Researcher: The target is CopZ, a copper chaperone, and the binder is an antibody Fv, numbered sequentially along each chain.

Target sequence: MKQQFSIEGMSCNHCAARVEETVSALDGVQKVKVNLKKANGTVKFDETKVQSEKICQAINGLGYKAEVI

Starting design: VH: QVQLLESGGKLVKPGGSLRLSCAASGFTFIDYFMIWIRQAPGKGLEWISYIGSLSIKIIYADSLMGRFTISRDNAKNSLYLQMNSLRTEDTAVYYCARVPFPSELMTSPDDLLVHWGQGTLVTVSS VL: DIVMTQSPLSLPVTPGEPASISCRSSQSLLDLNGNSLLEWYLQKPGQSPQLLIYLGSNRYSGVPDRFSGSGSGTDFTLKISRVEAEDAGVYYCMQYESTPITFGGGTKVEIK

Structure prediction before any mutation:
């Protein structure tokens, strides 16, 4: 499954890298691409192992705000 | 108080190996990306490696040519640099440093600083 | 790679006179909040580098107020309003907006 997320609060490339690393560490996530300037990310994942809500929770746990779009 | 303390620097012969350590305290280690920087005697500062919080994002300076390996142990609040096939031009003081990534959770000025350790000297000589 | 160009390379200064050091980056160092991800360091003879200025213009705790940083984006200046003997050493700028993290070549300040 491939899904796009809005991600508010990232201000620098290290912020984007942290989101990519944290989401990539979730079991079932296959690919993560974060676009800092557009404030979004695209995640490819196995929906039998991880849900979009958990991906949002992981990003929110870093101090950002994530929503499915 | 943020503290980073490098150790393990010593005299090593060319072709040898050495592992440097960096002990972190006074901050939440997993919240920071970590780097190694070196300074050869009488020379400027050179970044050499970068590691993400979860050891997924790892980047090396091209000049290292695959001879060094950065790692971290978040349970021990420690950063490492494994140096192999050492050359005389690797003679330097080696520093570890933390790199912040701003968020709503990191609003204190101290959280947003790059902090360095005191350095450890590696000498590569016959 | 972001290239950091520092000038001058050497700066002899008479005690009590001002000093000014320039640092220019090949790309903007601004984050999305408008902060410049640039720090200034002083390395005194025989010592490790020590932080003077963070985010381009903020003095670190304990740094004398004769030190000031200014500029934004690509052009940065470190000023010492009245140089003292203890200010001798090599000054470096550093960017951490992107990897590789890069440094200026250094400015050696000598007291005449």
């Amino acid at each position: 499954m491939k899904q796009q997320f809005s991600i508010e609060g990232m201000s620098c490339n290290h912020c984007a890298a942290r989101v990519e690393e944290t989401v990539s560490a979730l079991d079932g996530v296959q690919k993560v691409k974060v676009n800092l300037k557009k404030a979004n990310g695209t995640v490819k994942f196995d929906e039998t192992k991880v849900q979009s809500e958990k991906i949002c929770q992981a990003i929110n746990g870093l101090g950002y705000k994530a929503e499915v779009i | 108080q943020v503290q980073l303390l490098e150790s393990g620097g010593k005299l090593v012969k060319p072709g040898g190996s050495l592992r440097l350590s960096c002990a972190a305290s006074g901050f939440t280690f997993i919240d920071y990306f970590m780097i190694w920087i070196r300074q050869a005697p009488g020379k400027g500062l050179e970044w050499i490696s970068y590691i993400g919080s979860l050891s997924i994002k790892i980047i090396y300076a091209d000049s290292l040519m695959g001879r060094f390996t950065i790692s971290r142990d978040n349970a021990k609040n420690s950063l490492y640099l494994q140096m192999n096939s050492l050359r005389t031009e690797d003679t330097a003081v080696y520093y570890c440093a933390r790199v912040p990534f701003p968020s709503e959770l990191m609003t204190s000025p101290d959280d947003l600083l790059v902090h360095w350790g005191q350095g450890t000297l590696v000498t590569v000589s016959s | 790679d972001i290239v950091m160009t520092q000038s001058p390379l050497s700066l002899p200064v008479t005690p009590g006179e001002p000093a000014s050091i320039s640092c220019r980056s090949s790309q903007s160092l601004l984050d999305l909040n408008g902060n410049s991800l640039l720090e200034w360091y002083l390395q005194k003879p025989g010592q490790s580098p020590q932080l003077l200025i963070y985010l381009g213009s903020n003095r670190y705790s304990g740094v004398p107020d004769r030190f000031s940083g200014s500029g934004s984006g690509t052009d940065f200046t470190l000023k010492i309003s009245r140089v003292e003997a203890e200010d001798a050493g090599v000054y470096y700028c550093m960017q951490y907006e992107s990897t590789p993290i890069t440094f200026g070549g250094g400015t050696k300040v000598e007291i005449k």

Which site does it cover?

Modeller: Mainly CopZ's S11 and C12 loop, the helix from N13 to A25, and L62 to Y64. VH reaches the helix and Y64, while VL lies near S11, N13 and H14. All structures and binding effects here are computed predictions, not measurements.

Researcher: What comes of G to V at position 52 of VH, with L to V at position 32 of VL?

Modeller: Predicted affinity is far lower, and no reliable pose emerges. VH G52 sat close to CopZ's E21, while VL L32 made a backbone hydrogen bond with CopZ's S11 and touched L36. Branched valine might crowd either place.

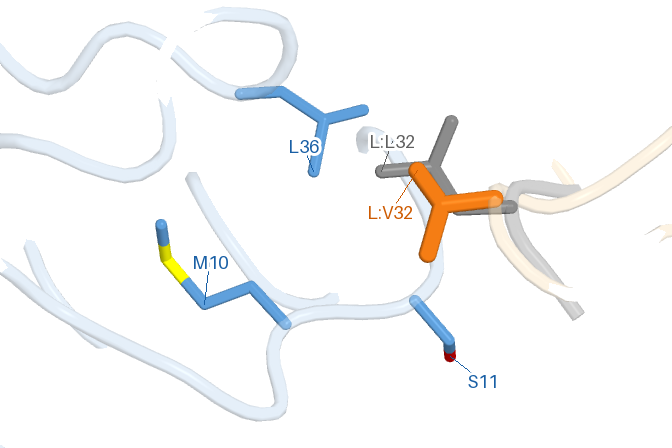
L to V at position 32 of VL near CopZ's M10, S11 and L36, with the old side chain gray, the new orange and target residues blue. Only one of the repeated predictions is pictured each time, with dashes for its possible hydrogen bonds; only those that persist from model to model count as bonds in the text.

Researcher: And D to N at position 31 with P to F at position 102, both in VH?

Modeller: Predicted affinity is much higher, making this the best design so far. VH N31 gains a backbone hydrogen bond with CopZ's R18, which aspartate only grazed. VH F102 keeps proline's backbone bond to Y64 and adds contact with C12, whose sulfur suits an aromatic neighbour. Either replacement could be responsible.

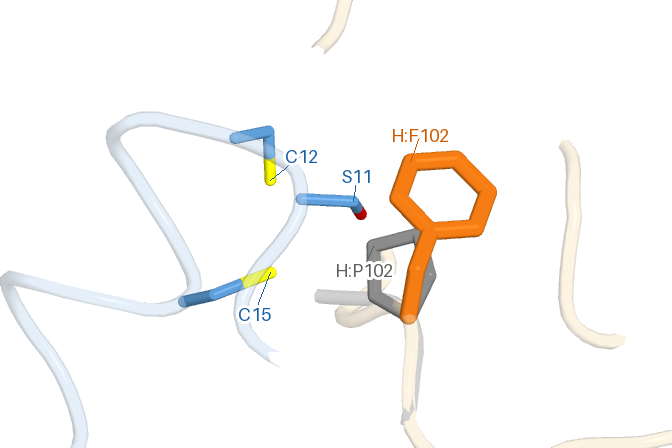
P to F at position 102 of VH, beside CopZ's S11, C12 and C15.

Researcher: What about N to E at position 31, K to H at position 57 and E to Q at position 104, all in VH?

Modeller: They lower predicted affinity. VH E31 keeps the bond to CopZ's R18, VH Q104 still skims G63, and VH H57 adds hydrogen bonds to E20 and E21. Those contacts don't explain the decline, though losing lysine's positive charge near these glutamates might.

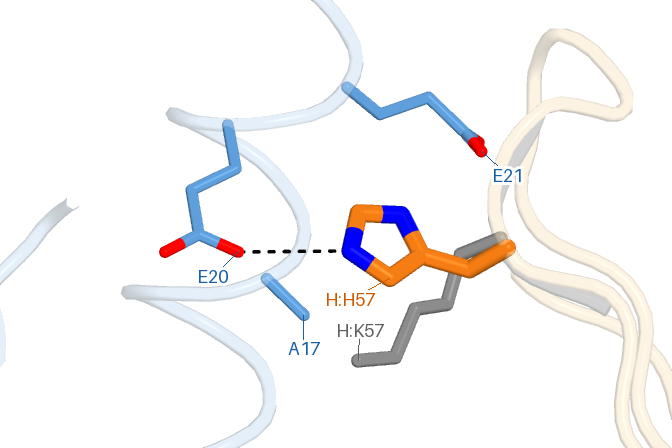
K to H at position 57 of VH, with CopZ's A17, E20 and E21.

Researcher: Suppose VH takes S to K at position 55 and F to T at position 101, and VL takes D to L at position 31?

Modeller: Predicted affinity falls sharply. VH K55 and T101 still meet CopZ's E21 and R18, respectively, but VL L31 leaves S11 for L36. The pose shifts, costing VH Y50 its packing against H14 and VH F102 its bond to Y64.

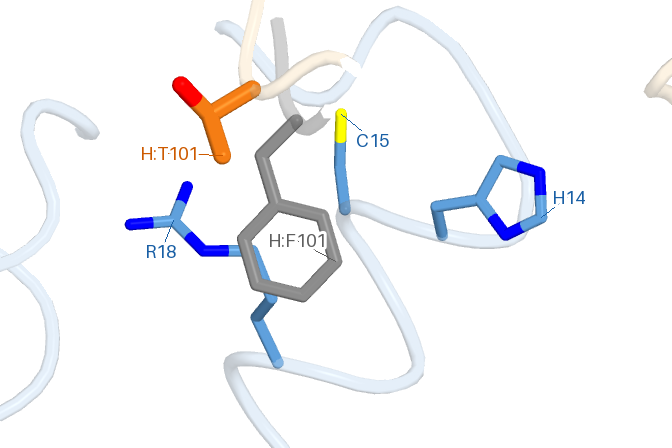
F to T at position 101 of VH, near CopZ's H14, C15 and R18.

Researcher: How do D to E at position 31 and L to Y at position 37 fare in VL?

Modeller: Predicted affinity is much lower. VL Y37 gains hydrogen bonds to CopZ's S11, but VL E31 loosens its contact there and VL L32 loses its backbone bond. The larger side chains may displace a better arrangement.

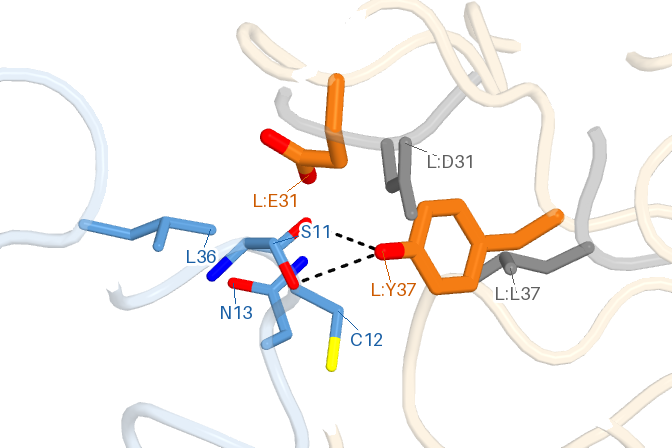
D to E at position 31 and L to Y at position 37 of VL, with CopZ's S11, C12, N13 and L36.

Researcher: What of L to F at position 54 and E to D at position 104 in VH, plus S to R at position 98 in VL?

Modeller: Predicted affinity is higher, and all three carry forward. VH F54 extends leucine's contact from CopZ's E21 to T22 and A25, plausibly because a broad ring covers more helix. VH D104 stays peripheral, and VL R98 newly brushes N13 and H14. Their contributions can't be separated.

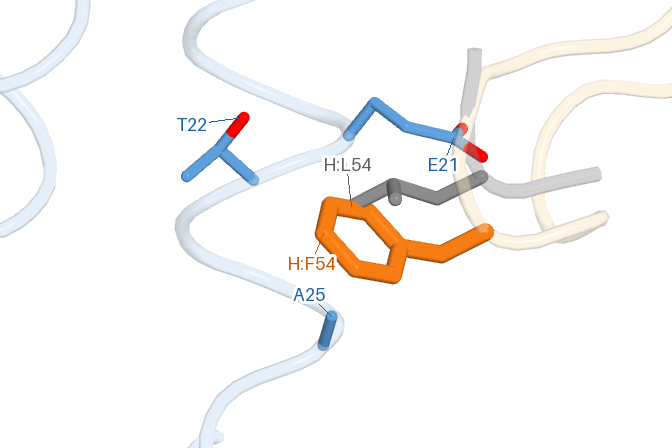
L to F at position 54 of VH, against CopZ's E21, T22 and A25.

Researcher: Take F to Y at position 102 and S to D at position 103 in VH, with D to S at position 31 in VL.

Modeller: The result is far lower predicted affinity. VH Y102 trades CopZ's C12 and Y64 for S11. VH D103 bonds to Y64 but loses serine's bond to the L62 backbone, and VL S31 largely lets go of S11 and C12. Extra polarity may suit this patch poorly.

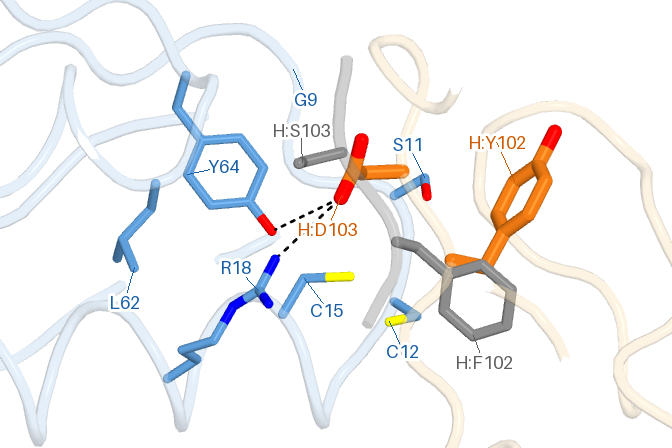
F to Y at position 102 and S to D at position 103 of VH, around CopZ's C12, L62 and Y64.

Researcher: What happens with G to H at position 52 and I to L at position 56 of VH?

Modeller: Predicted affinity drops steeply. VH L56 keeps isoleucine's contacts and VH H52 bonds to CopZ's E21, but VH S53 and K57 lose their backbone bonds to it. A side chain at 52 may intrude where the loop cradles that carboxylate.

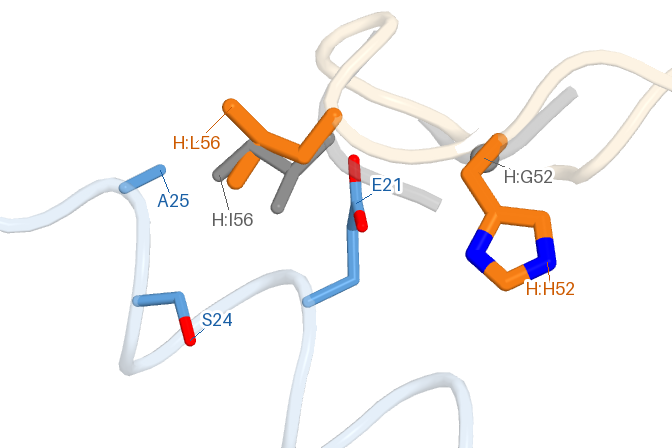
G to H at position 52 and I to L at position 56 of VH, with CopZ's E21, S24 and A25.

Researcher: And G to N at position 52 with I to N at position 56 of VH?

Modeller: Again predicted affinity is far lower. VH N52 presses against CopZ's E21, and VH S55 and K57 lose their backbone bonds there, consistent with crowding. Polar VH N56 also abandons isoleucine's contacts with E21, S24 and A25.

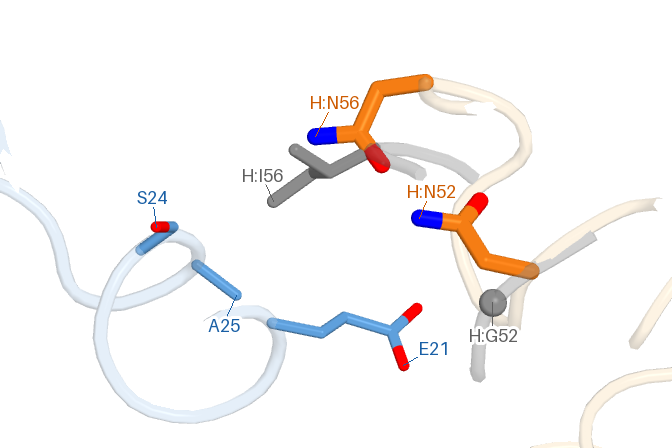
G to N at position 52 and I to N at position 56 of VH, near CopZ's E21, S24 and A25.

Researcher: How about Y to W at position 50, G to L at position 52 and S to P at position 53 in VH?

Modeller: Predicted affinity is much lower, with no trustworthy pose to inspect. Tryptophan lacks a hydroxyl for VH Y50's bond to CopZ's H14, leucine adds bulk beside E21, and proline has no backbone NH to offer it. Any could matter.

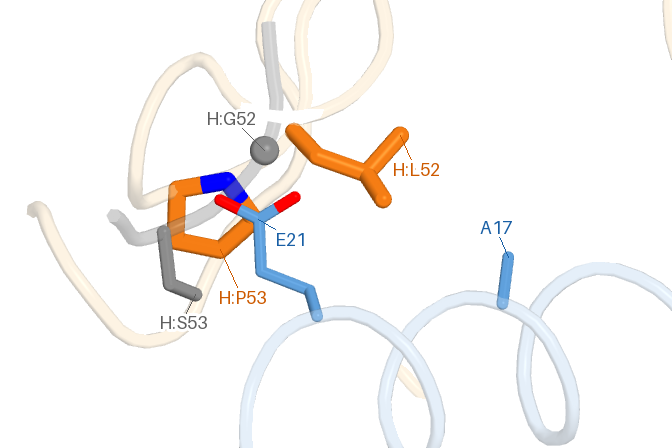
G to L at position 52 and S to P at position 53 of VH, with CopZ's A17 and E21.

Researcher: What follows from N to L at position 31, F to I at position 101 and D to M at position 104 in VH?

Modeller: Predicted affinity is about the same, so the best design so far stands. VH L31 loses the bond to CopZ's R18, VH I101 keeps R18 but releases L62, and VH M104 remains marginal. The lost contacts seem dispensable or compensated.

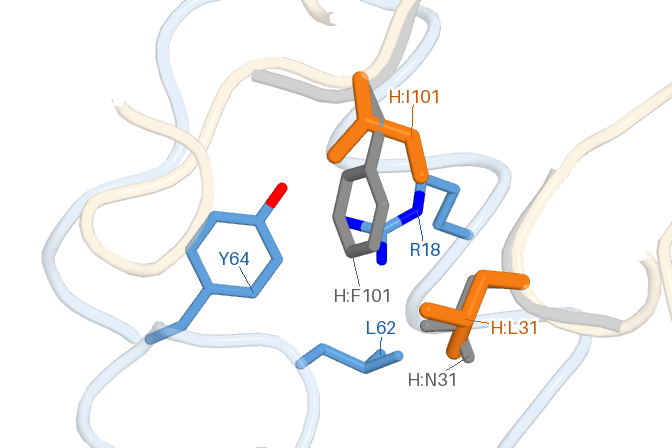
N to L at position 31 and F to I at position 101 of VH, with CopZ's R18, L62 and Y64.

Researcher: And V to Y at position 99 of VH with L to S at position 32 of VL?

Modeller: Predicted affinity hardly changes, and neither is kept. VH Y99 still touches CopZ's H14 but loses a backbone bond to R18. VL S32 gives up L36, yet keeps its backbone bond to S11 and adds another through its hydroxyl. Gains and losses may cancel.

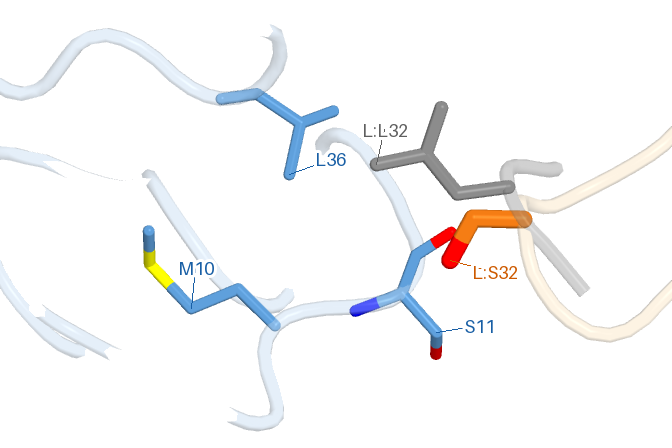
L to S at position 32 of VL, beside CopZ's M10, S11 and L36.

Researcher: Consider F to Y at position 54 and P to R at position 100 in VH, with L to F at position 37 in VL.

Modeller: Predicted affinity is lower by a wide margin. VH Y54 keeps phenylalanine's contacts, but VH R100 loses proline's backbone bond to CopZ's R18 and may repel that arginine. VL F37 moves onto C12, perhaps displacing VH F102, which loses it.

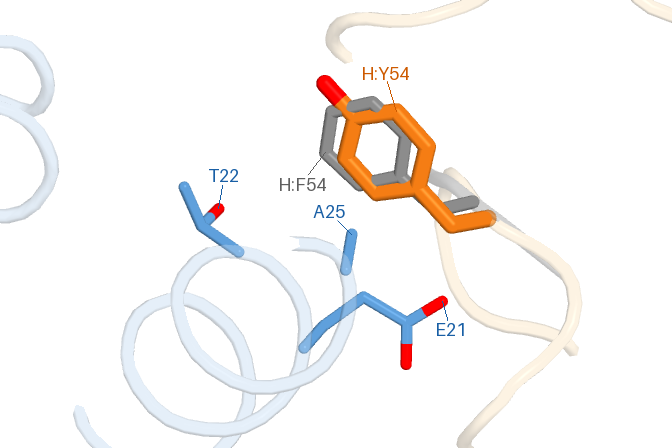
F to Y at position 54 of VH, against CopZ's E21, T22 and A25.

Researcher: What about V to I at position 99 and V to I at position 114 of VH?

Modeller: Predicted affinity is higher, giving a new best design so far. VH I99 stays against CopZ's H14, though its backbone bond to R18 goes, and VL L37 now meets C12. VH 114 has no lasting target contact before or after. The extra methyl groups may settle the loop.

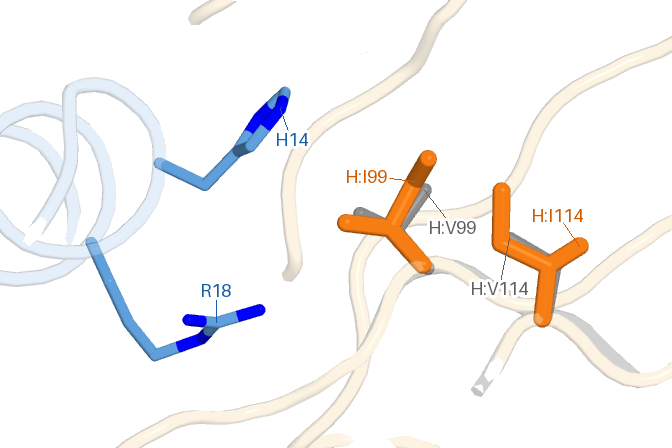
V to I at positions 99 and 114 of VH, with CopZ's H14 and R18.

Researcher: And S to A at position 55 of VH with Y to G at position 96 of VL?

Modeller: Predicted affinity is lower. VH A55 makes a backbone bond to CopZ's E21 and VL G96 keeps one to H14, but VH Y50 loses H14 altogether. The missing ring may have supported that pocket.

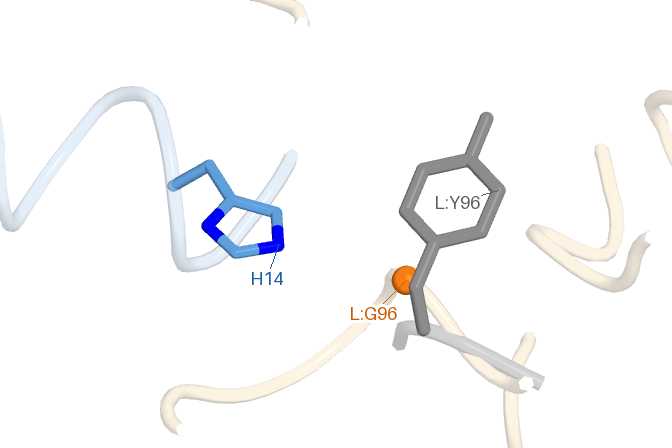
Y to G at position 96 of VL, near CopZ's H14.

Researcher: What do F to Y at position 33 and F to P at position 102 do in VH?

Modeller: They leave predicted affinity far lower. VH Y33 adds hydrogen bonds to CopZ's A17, R18 and E21, which may not repay burying a hydroxyl. VH P102 keeps the Y64 bond but touches C15 instead of C12, and VL L37 also loses C12.

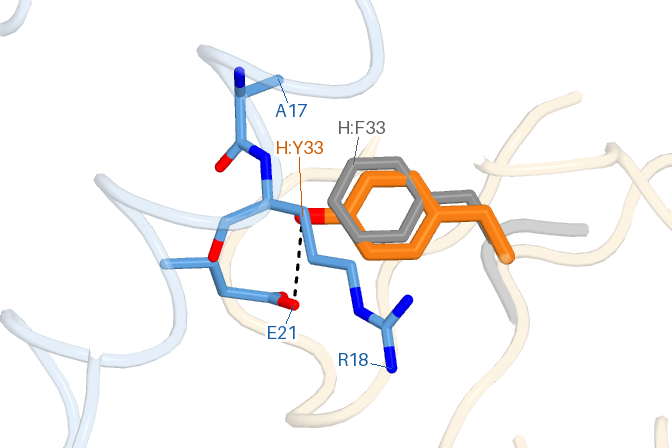
F to Y at position 33 of VH, with CopZ's A17, R18 and E21.

Researcher: Which design is best overall?

Modeller: The one carrying VH N31, F54, I99, F102, D104 and I114 with VL R98. Its predicted affinity is far higher than the start's, and its modelled interface is confident.

Final design: VH: QVQLLESGGKLVKPGGSLRLSCAASGFTFINYFMIWIRQAPGKGLEWISYIGSFSIKIIYADSLMGRFTISRDNAKNSLYLQMNSLRTEDTAVYYCARIPFFSDLMTSPDDLLIHWGQGTLVTVSS VL: DIVMTQSPLSLPVTPGEPASISCRSSQSLLDLNGNSLLEWYLQKPGQSPQLLIYLGSNRYSGVPDRFSGSGSGTDFTLKISRVEAEDAGVYYCMQYERTPITFGGGTKVEIK

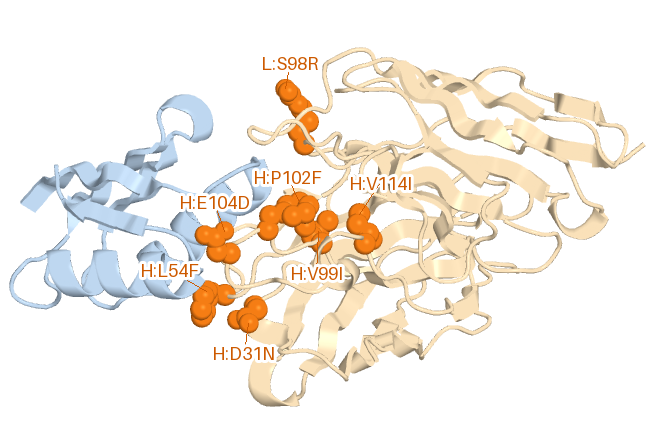
The final complex, with CopZ pale blue, the binder pale orange and changed side chains as orange spheres.

Researcher: What does this target want from a binder?

Modeller: The predictions favor backbone hydrogen bonds from VH 53 to 57 around CopZ's E21, with glycine at VH 52 and hydrophobic F54 and I56 along the helix. They favor VH Y50 and I99 around CopZ's H14, supported by VL Y96, and VH F33 against A17 and R18. Toward CopZ's C12 and L62 to Y64, they favor aromatic VH F102 beside small, hydroxyl-bearing VH S103, with VL D31 and the backbone of VL 32 at S11.

Replacements came in groups, so individual preferences are inferred. The predictions argue against side chains at VH 52, aromatic rings at VL 37, replacing VL D31, and adding hydrogen bonds at the expense of existing ones.